# Mutating a nanobody against Rickettsia ecotin

A tryptophan sits beside a tyrosine in a loop of ecotin from Rickettsia, marking out a site otherwise built from strands. This protein was the target for a nanobody that was mutated one position at a time, each trial starting from the working design, the best found up to that point. All structures were computed, and each verdict on binding is a prediction drawn from the score of a modelled interface, not a measurement.

Target sequence: MQNLLSLFIIFFCLNTYSNPMPLGLELNKTTNIDLTKKYKIINKEPNYWQGYNYYIEPNEKTISKALVICNDFNVIEAVILKINIV

Starting nanobody: QVQLVETGGGLVQAGGSLRLSCAASGSVSDILSYGWFRQAPGKEREFVATINTALDRTYYADSVKGRFTISRDNGKNMVYLQMHSLKPEDTAIYYCAAVKFGDSYRVESFDYWGQGTQVTVSS

Co-folded model of the target and the binder:
Amino acid sequence: MQNLLSLFIIFFCLNTYSNPMPLGLELNKTTNIDLTKKYKIINKEPNYWQGYNYYIEPNEKTISKALVICNDFNVIEAVILKINIV
Amino acid sequence: QVQLVETGGGLVQAGGSLRLSCAASGSVSDILSYGWFRQAPGKEREFVATINTALDRTYYADSVKGRFTISRDNGKNMVYLQMHSLKPEDTAIYYCAAVKFGDSYRVESFDYWGQGTQVTVSS
Repeated sequence: MQNLLSLFIIFFCLNTYSNPMPLGLELNKTTNIDLTKKYKIINKEPNYWQGYNYYIEPNEKTISKALVICNDFNVIEAVILKINIV
Repeated sequence: QVQLVETGGGLVQAGGSLRLSCAASGSVSDILSYGWFRQAPGKEREFVATINTALDRTYYADSVKGRFTISRDNGKNMVYLQMHSLKPEDTAIYYCAAVKFGDSYRVESFDYWGQGTQVTVSS
């Protein structure tokens, strides 16, 4: 039987010139308001950045889980995706 | 199935140092976060330190910041807690914990737990 392999794909922006847009979510620009309009929130919990972590339903076949990390201004700073390769 | 086994606990004098180790085995390649938690007698289990393996970031409880360091060895599935400047109030059972997809400091967010190792700091 094949074992399912998984990878984490990390999107994090250090306030550079170009912002990544994983799942159509522009880092350092998209807020939790826009996030909740585009995606179903499975879970929400406080993080160490005095903001919130949002676990969303990614609506993509190859992405099994998605975590969106917001800062204390509710702006997305990072996105972590779990990808099932096989 | 994830198994976590802590070692390195013991008795140490105040001001001393101790290093805890956590060996992770089983389905460990997809663990997003590891953590150290502790429980003193009569108290609830509390956050000590966590590490997010994807962001390569560490977080610490205020009570241990500057004194404790969480780290891991990617090639050996080992997680460590280096403790310096130990105080009697650090006396507790220390637990290693893991979660496959989570980035949190809360006890209820971790799915896998070790049996714990006792740390006793004498004055």

Numbering is sequential along each chain and follows no antibody scheme. In the starting model, CDR1 and CDR2 lay against the target's nonpolar Phe8, Ile10, Phe12 and Ile80, and CDR2 also reached its loop residues Tyr48 and Trp49. CDR3 set Phe101 against the strands and made polar contacts with the target's Glu45, Asn53 and Tyr55.

## Trial 1: asparagine 52 to lysine

Mutating asparagine 52 to lysine in CDR2 was predicted to impair binding severely. The asparagine had only grazed the target's Ile80, yet the variant could not be placed reliably on the target. A long, charged side chain may be hard to accommodate beside that nonpolar residue.

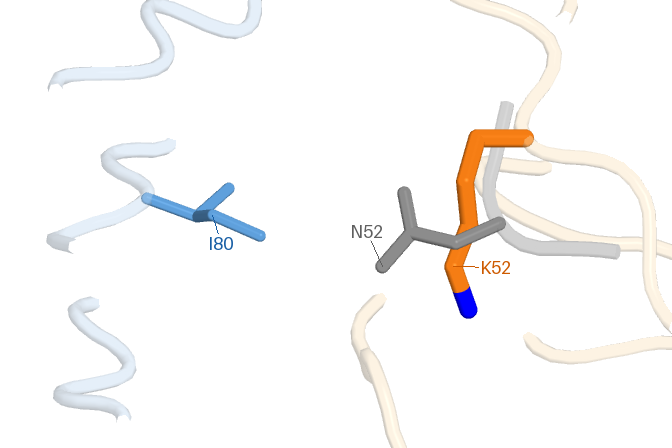
Asparagine 52 to lysine near the target's Ile80, with the old side chain in gray, the new one in orange and the target in blue. Dashes in these pictures mark polar contacts in a single prediction; the text follows the consensus of the predictions, so the two can differ.

## Trial 2: serine 109 to valine

Changing serine 109 to valine in CDR3 left the score about level, and serine stayed. Valine has no hydroxyl, so the hydrogen bond to the target's Glu45 disappeared, as did one from the binder's Asp103 to the target's Asn53. Neither bond seems to have contributed much on balance.

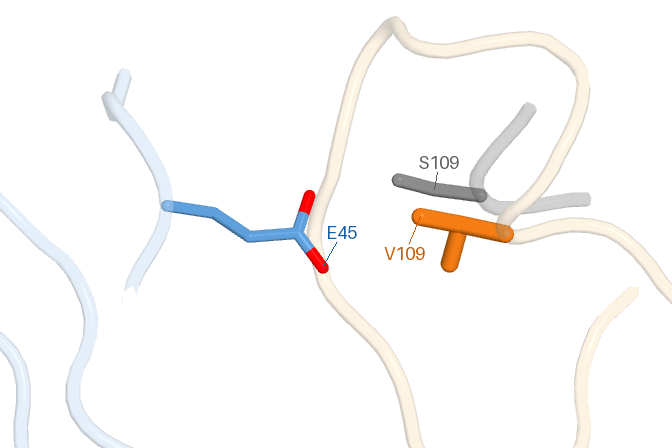
Serine 109 to valine, beside the target's Glu45.

## Trial 3: aspartate 103 to leucine

The modelled interaction got weaker on mutating aspartate 103 to leucine in CDR3. The backbone hydrogen bonds to the target's Asn53 and Tyr55 survived, while the side chain traded its bond to Asn53 for packing against Leu67 and Ile80. The binder's Leu55 meanwhile lost contact with Ile80, so the new packing may simply have displaced the old.

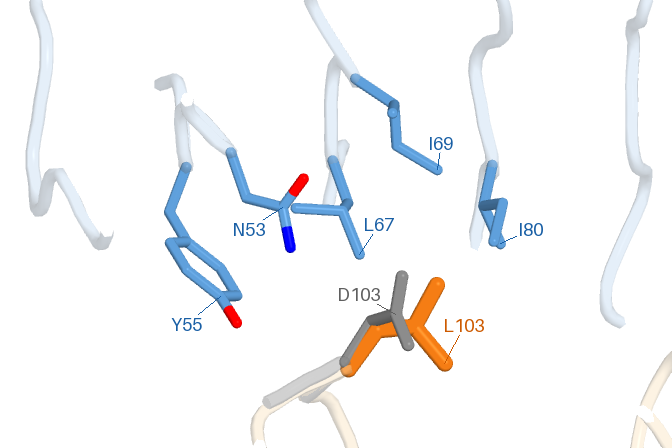
Aspartate 103 to leucine, with the target's Asn53, Tyr55, Leu67 and Ile80.

## Trial 4: aspartate 30 to leucine

With aspartate 30 changed to leucine in CDR1, the nanobody was expected to be a stronger binder. A salt bridge to the target's Lys82 gave way to packing along its Ser6, Leu7 and Phe8. Elsewhere, the binder's Tyr59 reached the target's Trp49, and Asp103 lost its side-chain bond to the target's Asn53. Covering a largely nonpolar strand was probably worth more than a charge pair that had to compete with water. Leu30 entered the working design.

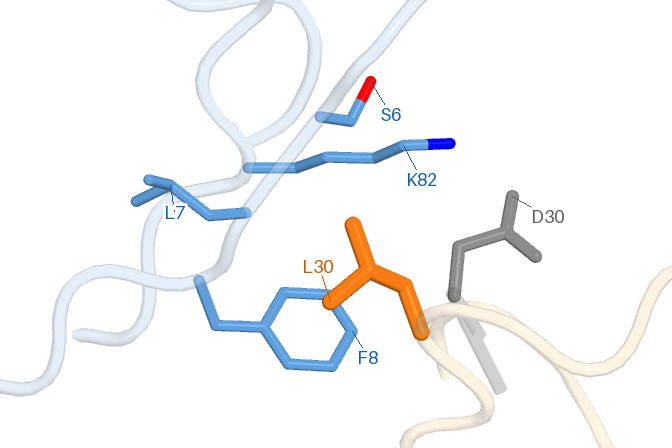
Aspartate 30 to leucine, with the target's Ser6, Leu7, Phe8 and Lys82.

## Trial 5: leucine 55 to phenylalanine

Leucine 55 to phenylalanine, in CDR2, was inferior by the score. In the working design, leucine rested on the target's Phe12 and Ile80; the ring kept both and added Ile10 and Ala78. The wider contact does not explain the decline, although a branched side chain may fit this patch better than a flat ring.

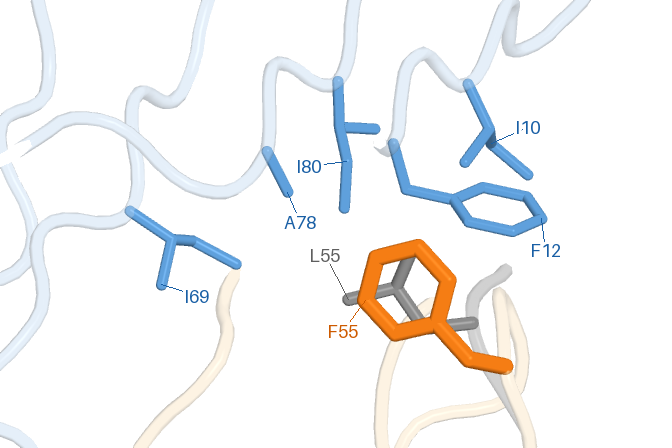
Leucine 55 to phenylalanine, among the target's Ile10, Phe12, Ala78 and Ile80.

## Trial 6: alanine 54 to leucine

A much weaker binder was expected from mutating alanine 54 to leucine. This CDR2 methyl group had nestled against the target's Ile10 and Ile80, and with leucine no convincing complex emerged. Although the chemistry matched the surface, there was probably too little room.

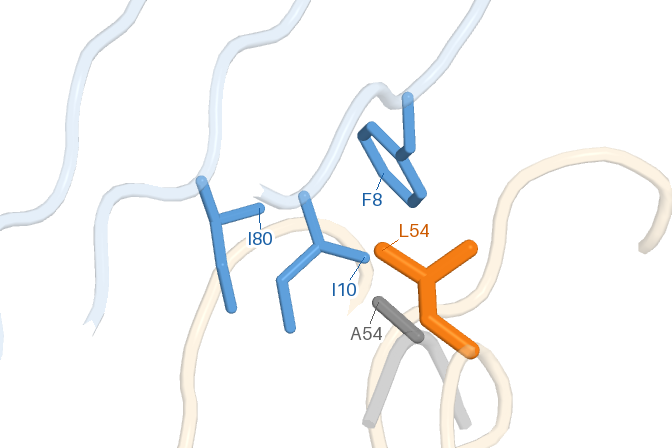
Alanine 54 to leucine, next to the target's Phe8, Ile10 and Ile80.

## Trial 7: leucine 32 to isoleucine

Changing leucine 32 to isoleucine in CDR1 was predicted to impair binding. Leucine had spanned the target's Phe8 and Ile80, whereas isoleucine reached only Phe8. The binder's Leu30 also left the target's Leu7, and framework residues Phe47 and Lys65 stopped packing against the target's Tyr48, though Asp103 regained its side-chain hydrogen bond. Branching nearer the backbone apparently cost useful reach.

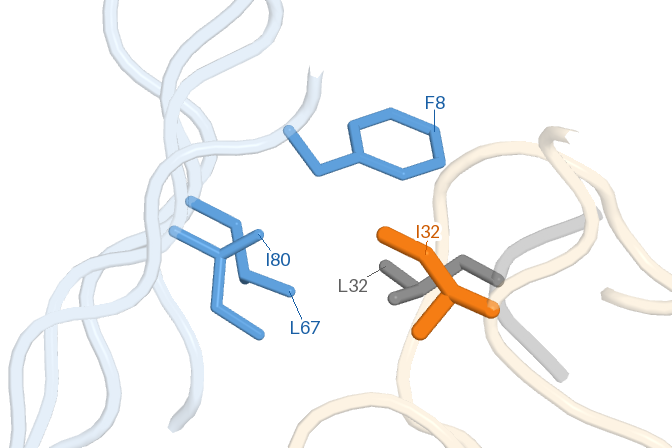
Leucine 32 to isoleucine, with the target's Phe8, Leu67 and Ile80.

## Trial 8: glycine 102 to arginine

Mutating glycine 102 to arginine in CDR3 made the modelled interaction stronger. Glycine had scarcely met the target's Tyr55, but arginine lay against it and formed a salt bridge with the target's Glu45. The binder's Asp103 recovered its side-chain bond to Asn53, while its Ser109 let go of Glu45 and its Lys65 ceased packing against the target's Tyr48. Arginine plausibly suited the spot by offering both a long surface for the ring and a charge for the acid. Arg102 was carried forward with Leu30.

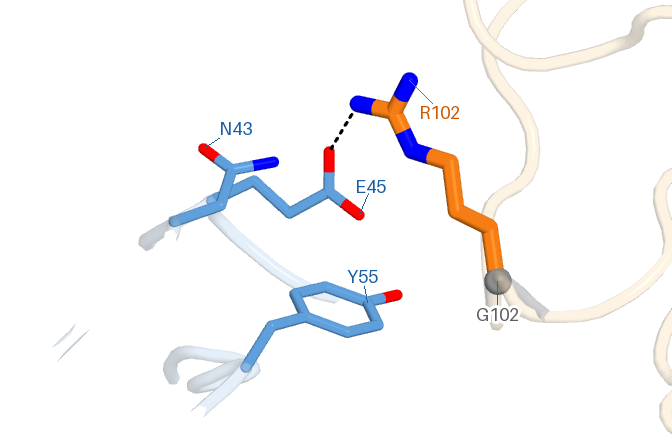
Glycine 102 to arginine, with the target's Asn43, Glu45 and Tyr55.

## Trial 9: tyrosine 59 to methionine

Tyrosine 59 to methionine, in CDR2, was superior by the score. Both side chains lay against the target's Tyr48 and Trp49, so the contacts leave the gain unexplained. Flexible methionine may have settled more closely against the two rings. The working design now held Leu30, Met59 and Arg102.

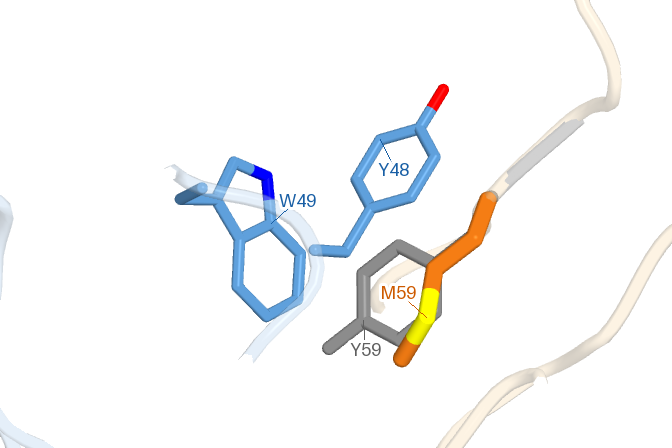
Tyrosine 59 to methionine, beside the target's Tyr48 and Trp49.

## Trial 10: arginine 57 to tyrosine

The modelled interaction became far weaker on changing arginine 57 to tyrosine in CDR2. By this stage, arginine leaned on the target's Trp49 and formed a salt bridge with its Glu77. Tyrosine lost the bridge and only brushed Trp49. The binder's Leu32 and Ala54 also came away from the target's Ile80, and Met59 from Trp49, suggesting that arginine helped to seat the surrounding interface.

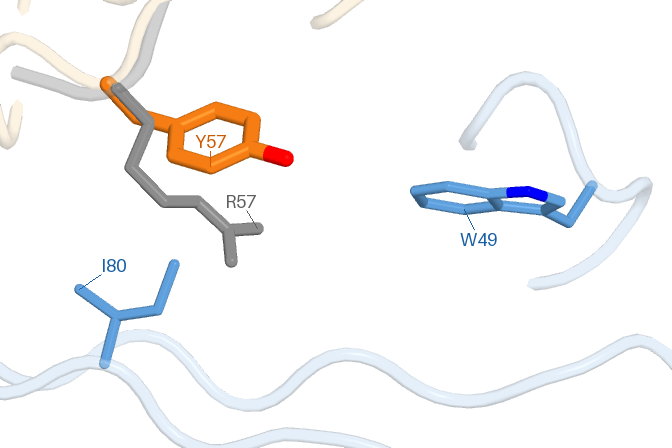
Arginine 57 to tyrosine, with the old binder laid onto the new pose and the target's Trp49 and Ile80 drawn.

## Trial 11: threonine 58 to proline

Predicted binding hardly moved when threonine 58 was mutated to proline, and the mutation was not kept. This CDR2 threonine had only skimmed the target's Trp49, and proline made no lasting contact. The binder's Arg102 lost its packing against the target's Tyr55 without evident cost. Position 58 appeared to be peripheral.

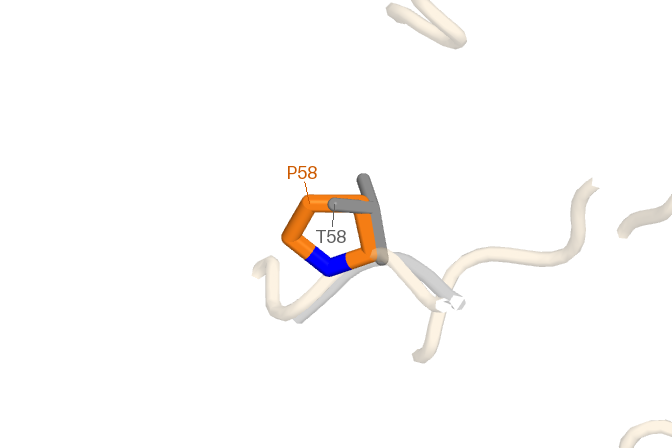
Threonine 58 to proline, with no target residue close enough to be drawn.

## Trial 12: leucine 55 to serine

Mutating leucine 55 to serine was predicted to impair binding greatly. Leucine had covered the target's Phe12 and Ile80, and the serine variant found no dependable position on the target. A small polar group presumably could not replace that packing. Since phenylalanine had also fallen short, both size and nonpolar character seemed to matter.

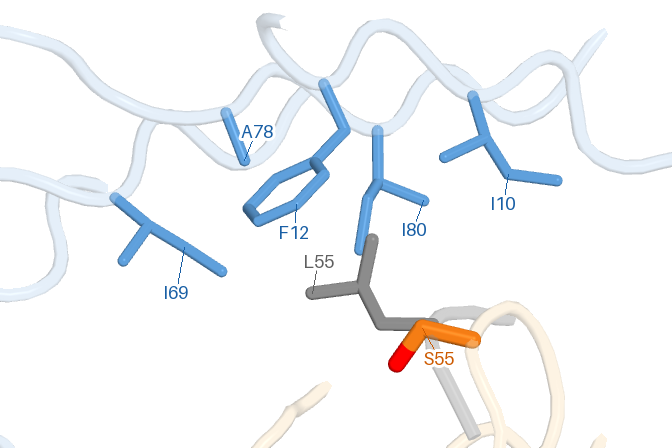
Leucine 55 to serine, with the variant laid onto the earlier design's pose near the target's Ile10, Phe12 and Ile80.

## Trial 13: arginine 57 to isoleucine

By the score, arginine 57 to isoleucine was far inferior. Where arginine had joined the target's Trp49 and Glu77, the variant gave no trustworthy complex to inspect. An aromatic and an aliphatic replacement had now both fared badly, pointing to a need for arginine's charge, its reach, or both.

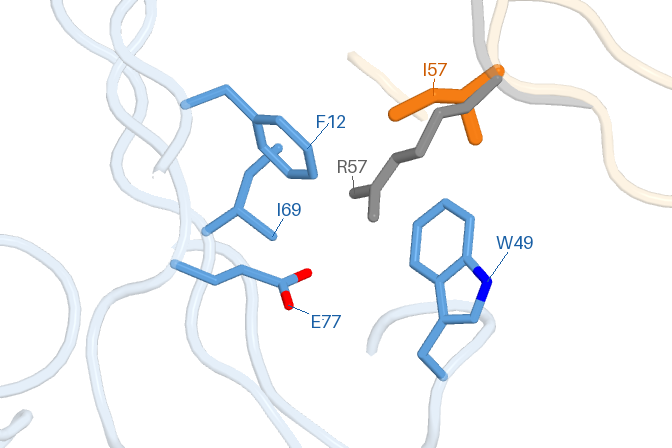
Arginine 57 to isoleucine, with the variant laid onto the earlier design's pose near the target's Phe12, Trp49 and Glu77.

## Trial 14: lysine 100 to aspartate

After mutation of lysine 100 to aspartate in CDR3, the nanobody was expected to be a far weaker binder. Its placement became uncertain, which lysine's glancing contact with the target's Phe8 does not explain. Reversing the charge may have disturbed the loop that presents the neighbouring Phe101.

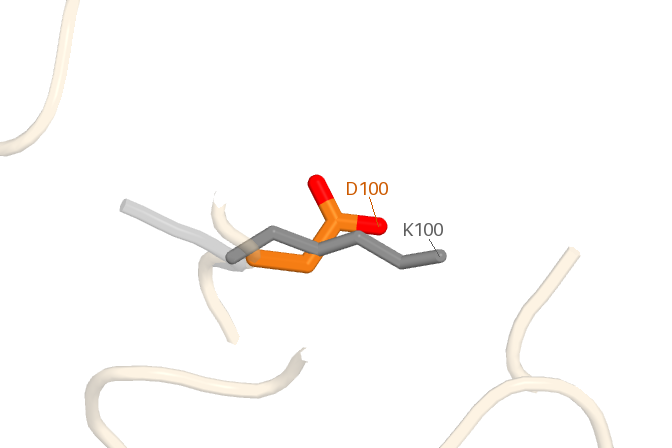
Lysine 100 to aspartate, with the variant laid onto the earlier design's pose and no target residue near enough to be drawn.

## Trial 15: tyrosine 105 to phenylalanine

Changing tyrosine 105 to phenylalanine in CDR3 left the modelled interaction essentially unchanged, so tyrosine remained. Either ring rested against the target's Asn47 and Tyr48, which suggested that the hydroxyl was dispensable.

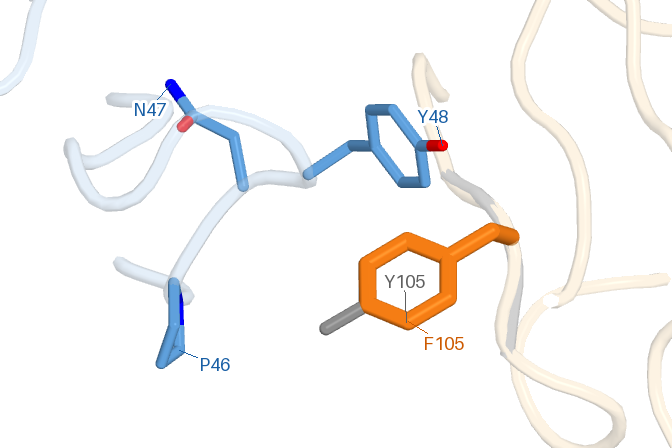
Tyrosine 105 to phenylalanine, beside the target's Pro46, Asn47 and Tyr48.

## Trial 16: arginine 106 to proline

Arginine 106 to proline, also in CDR3, was predicted to impair binding sharply. In the working design, arginine donated a hydrogen bond to the backbone of the target's Pro46. With proline, no reliable bound arrangement was found. Proline cannot donate such a bond and also restricts the backbone, and either effect could have been responsible.

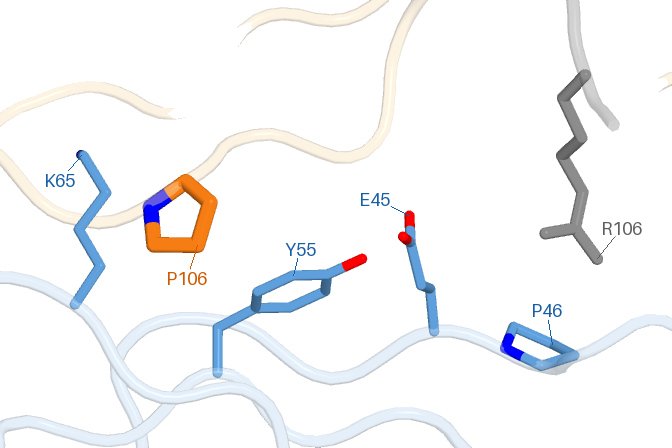
Arginine 106 to proline, with the variant laid onto the earlier design's pose near the target's Glu45, Pro46 and Tyr55.

## Trial 17: phenylalanine 101 to tyrosine

The modelled interaction got much weaker when phenylalanine 101 was changed to tyrosine. Phenylalanine had been surrounded by the target's Phe8, Tyr55, Lys65, Ala66, Leu67, Ile80 and Lys82; tyrosine kept only Phe8 and the lysines. The binder's Arg106 lost its bond to the target's Pro46, although Leu55 picked up the target's Ala78. The added hydroxyl probably found neither space nor a polar partner in the pocket and shifted the ring.

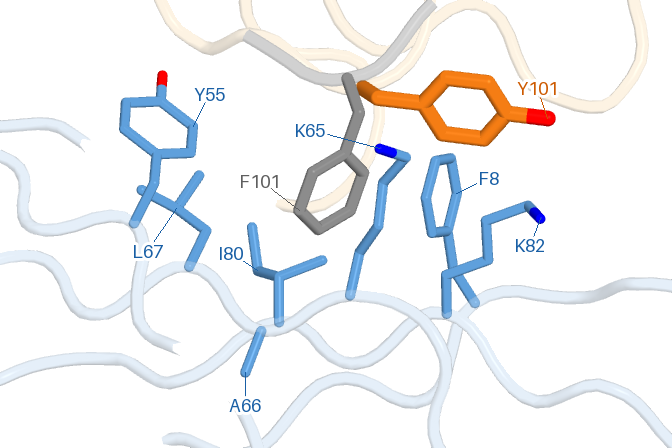
Phenylalanine 101 to tyrosine, among the target's Phe8, Tyr55, Lys65, Ala66, Leu67, Ile80 and Lys82.

## Trial 18: tyrosine 105 to arginine

Mutating tyrosine 105 to arginine gave a design far inferior by the score. Packing against the target's Asn47 and Tyr48 vanished, and arginine found no stable partner. The binder's Leu32, Phe47 and Leu55 also parted from the target's Ile80, Tyr48 and Phe12, respectively. Given that phenylalanine was tolerated, the aromatic ring was probably what counted here.

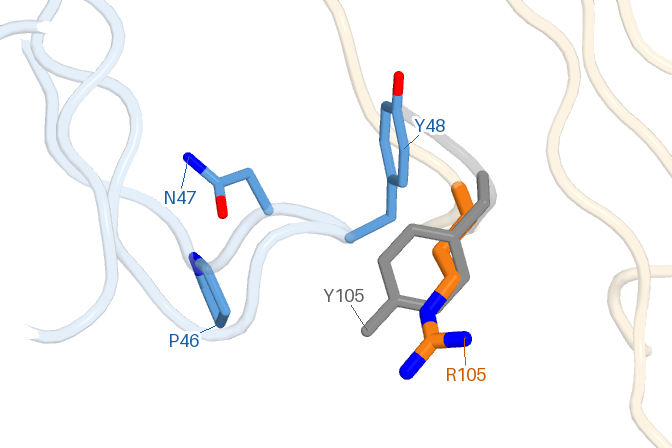
Tyrosine 105 to arginine, with the target's Pro46, Asn47 and Tyr48.

## The final design

The best design was the one reached in trial 9, combining aspartate 30 to leucine, glycine 102 to arginine and tyrosine 59 to methionine. It was expected to be a much stronger binder than the starting nanobody, and its interface was predicted with moderate confidence.

Final sequence: QVQLVETGGGLVQAGGSLRLSCAASGSVSLILSYGWFRQAPGKEREFVATINTALDRTMYADSVKGRFTISRDNGKNMVYLQMHSLKPEDTAIYYCAAVKFRDSYRVESFDYWGQGTQVTVSS

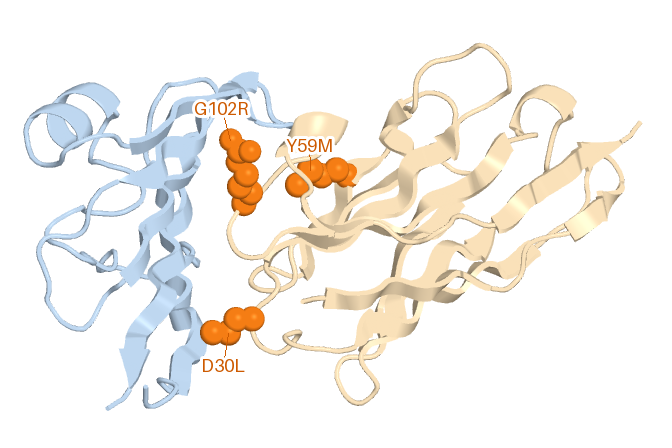
The whole final complex, with the target in pale blue, the binder in pale orange and the side chains that differ from the start as orange spheres.

## What this target wants from a binder

Over the target's strands around Phe8 and Ile80, the predictions favor closely fitted nonpolar side chains on the binder: phenylalanine at 101, leucines at 30, 32 and 55, and a small alanine at 54. Against the target's Asn47, Tyr48 and Trp49, they favor an aromatic ring at binder position 105 and methionine over tyrosine at 59. They also favor arginines at 57 and 102 to pair with the target's Glu77 and Glu45, with the binder's Asp103 and Arg106 supplying hydrogen bonds.

The same predictions argue against extra bulk at binder positions 54 and 55, a hydroxyl at 55 or 101, isoleucine at 32 and leucine at 103. They also disfavor uncharged replacements at 57, loss of the ring at 105 and proline at 106. Positions 58 and 109 tolerated the mutations tried, but sparse contact was no guarantee of freedom: lysine at 52 and aspartate at 100 were both predicted to impair binding severely.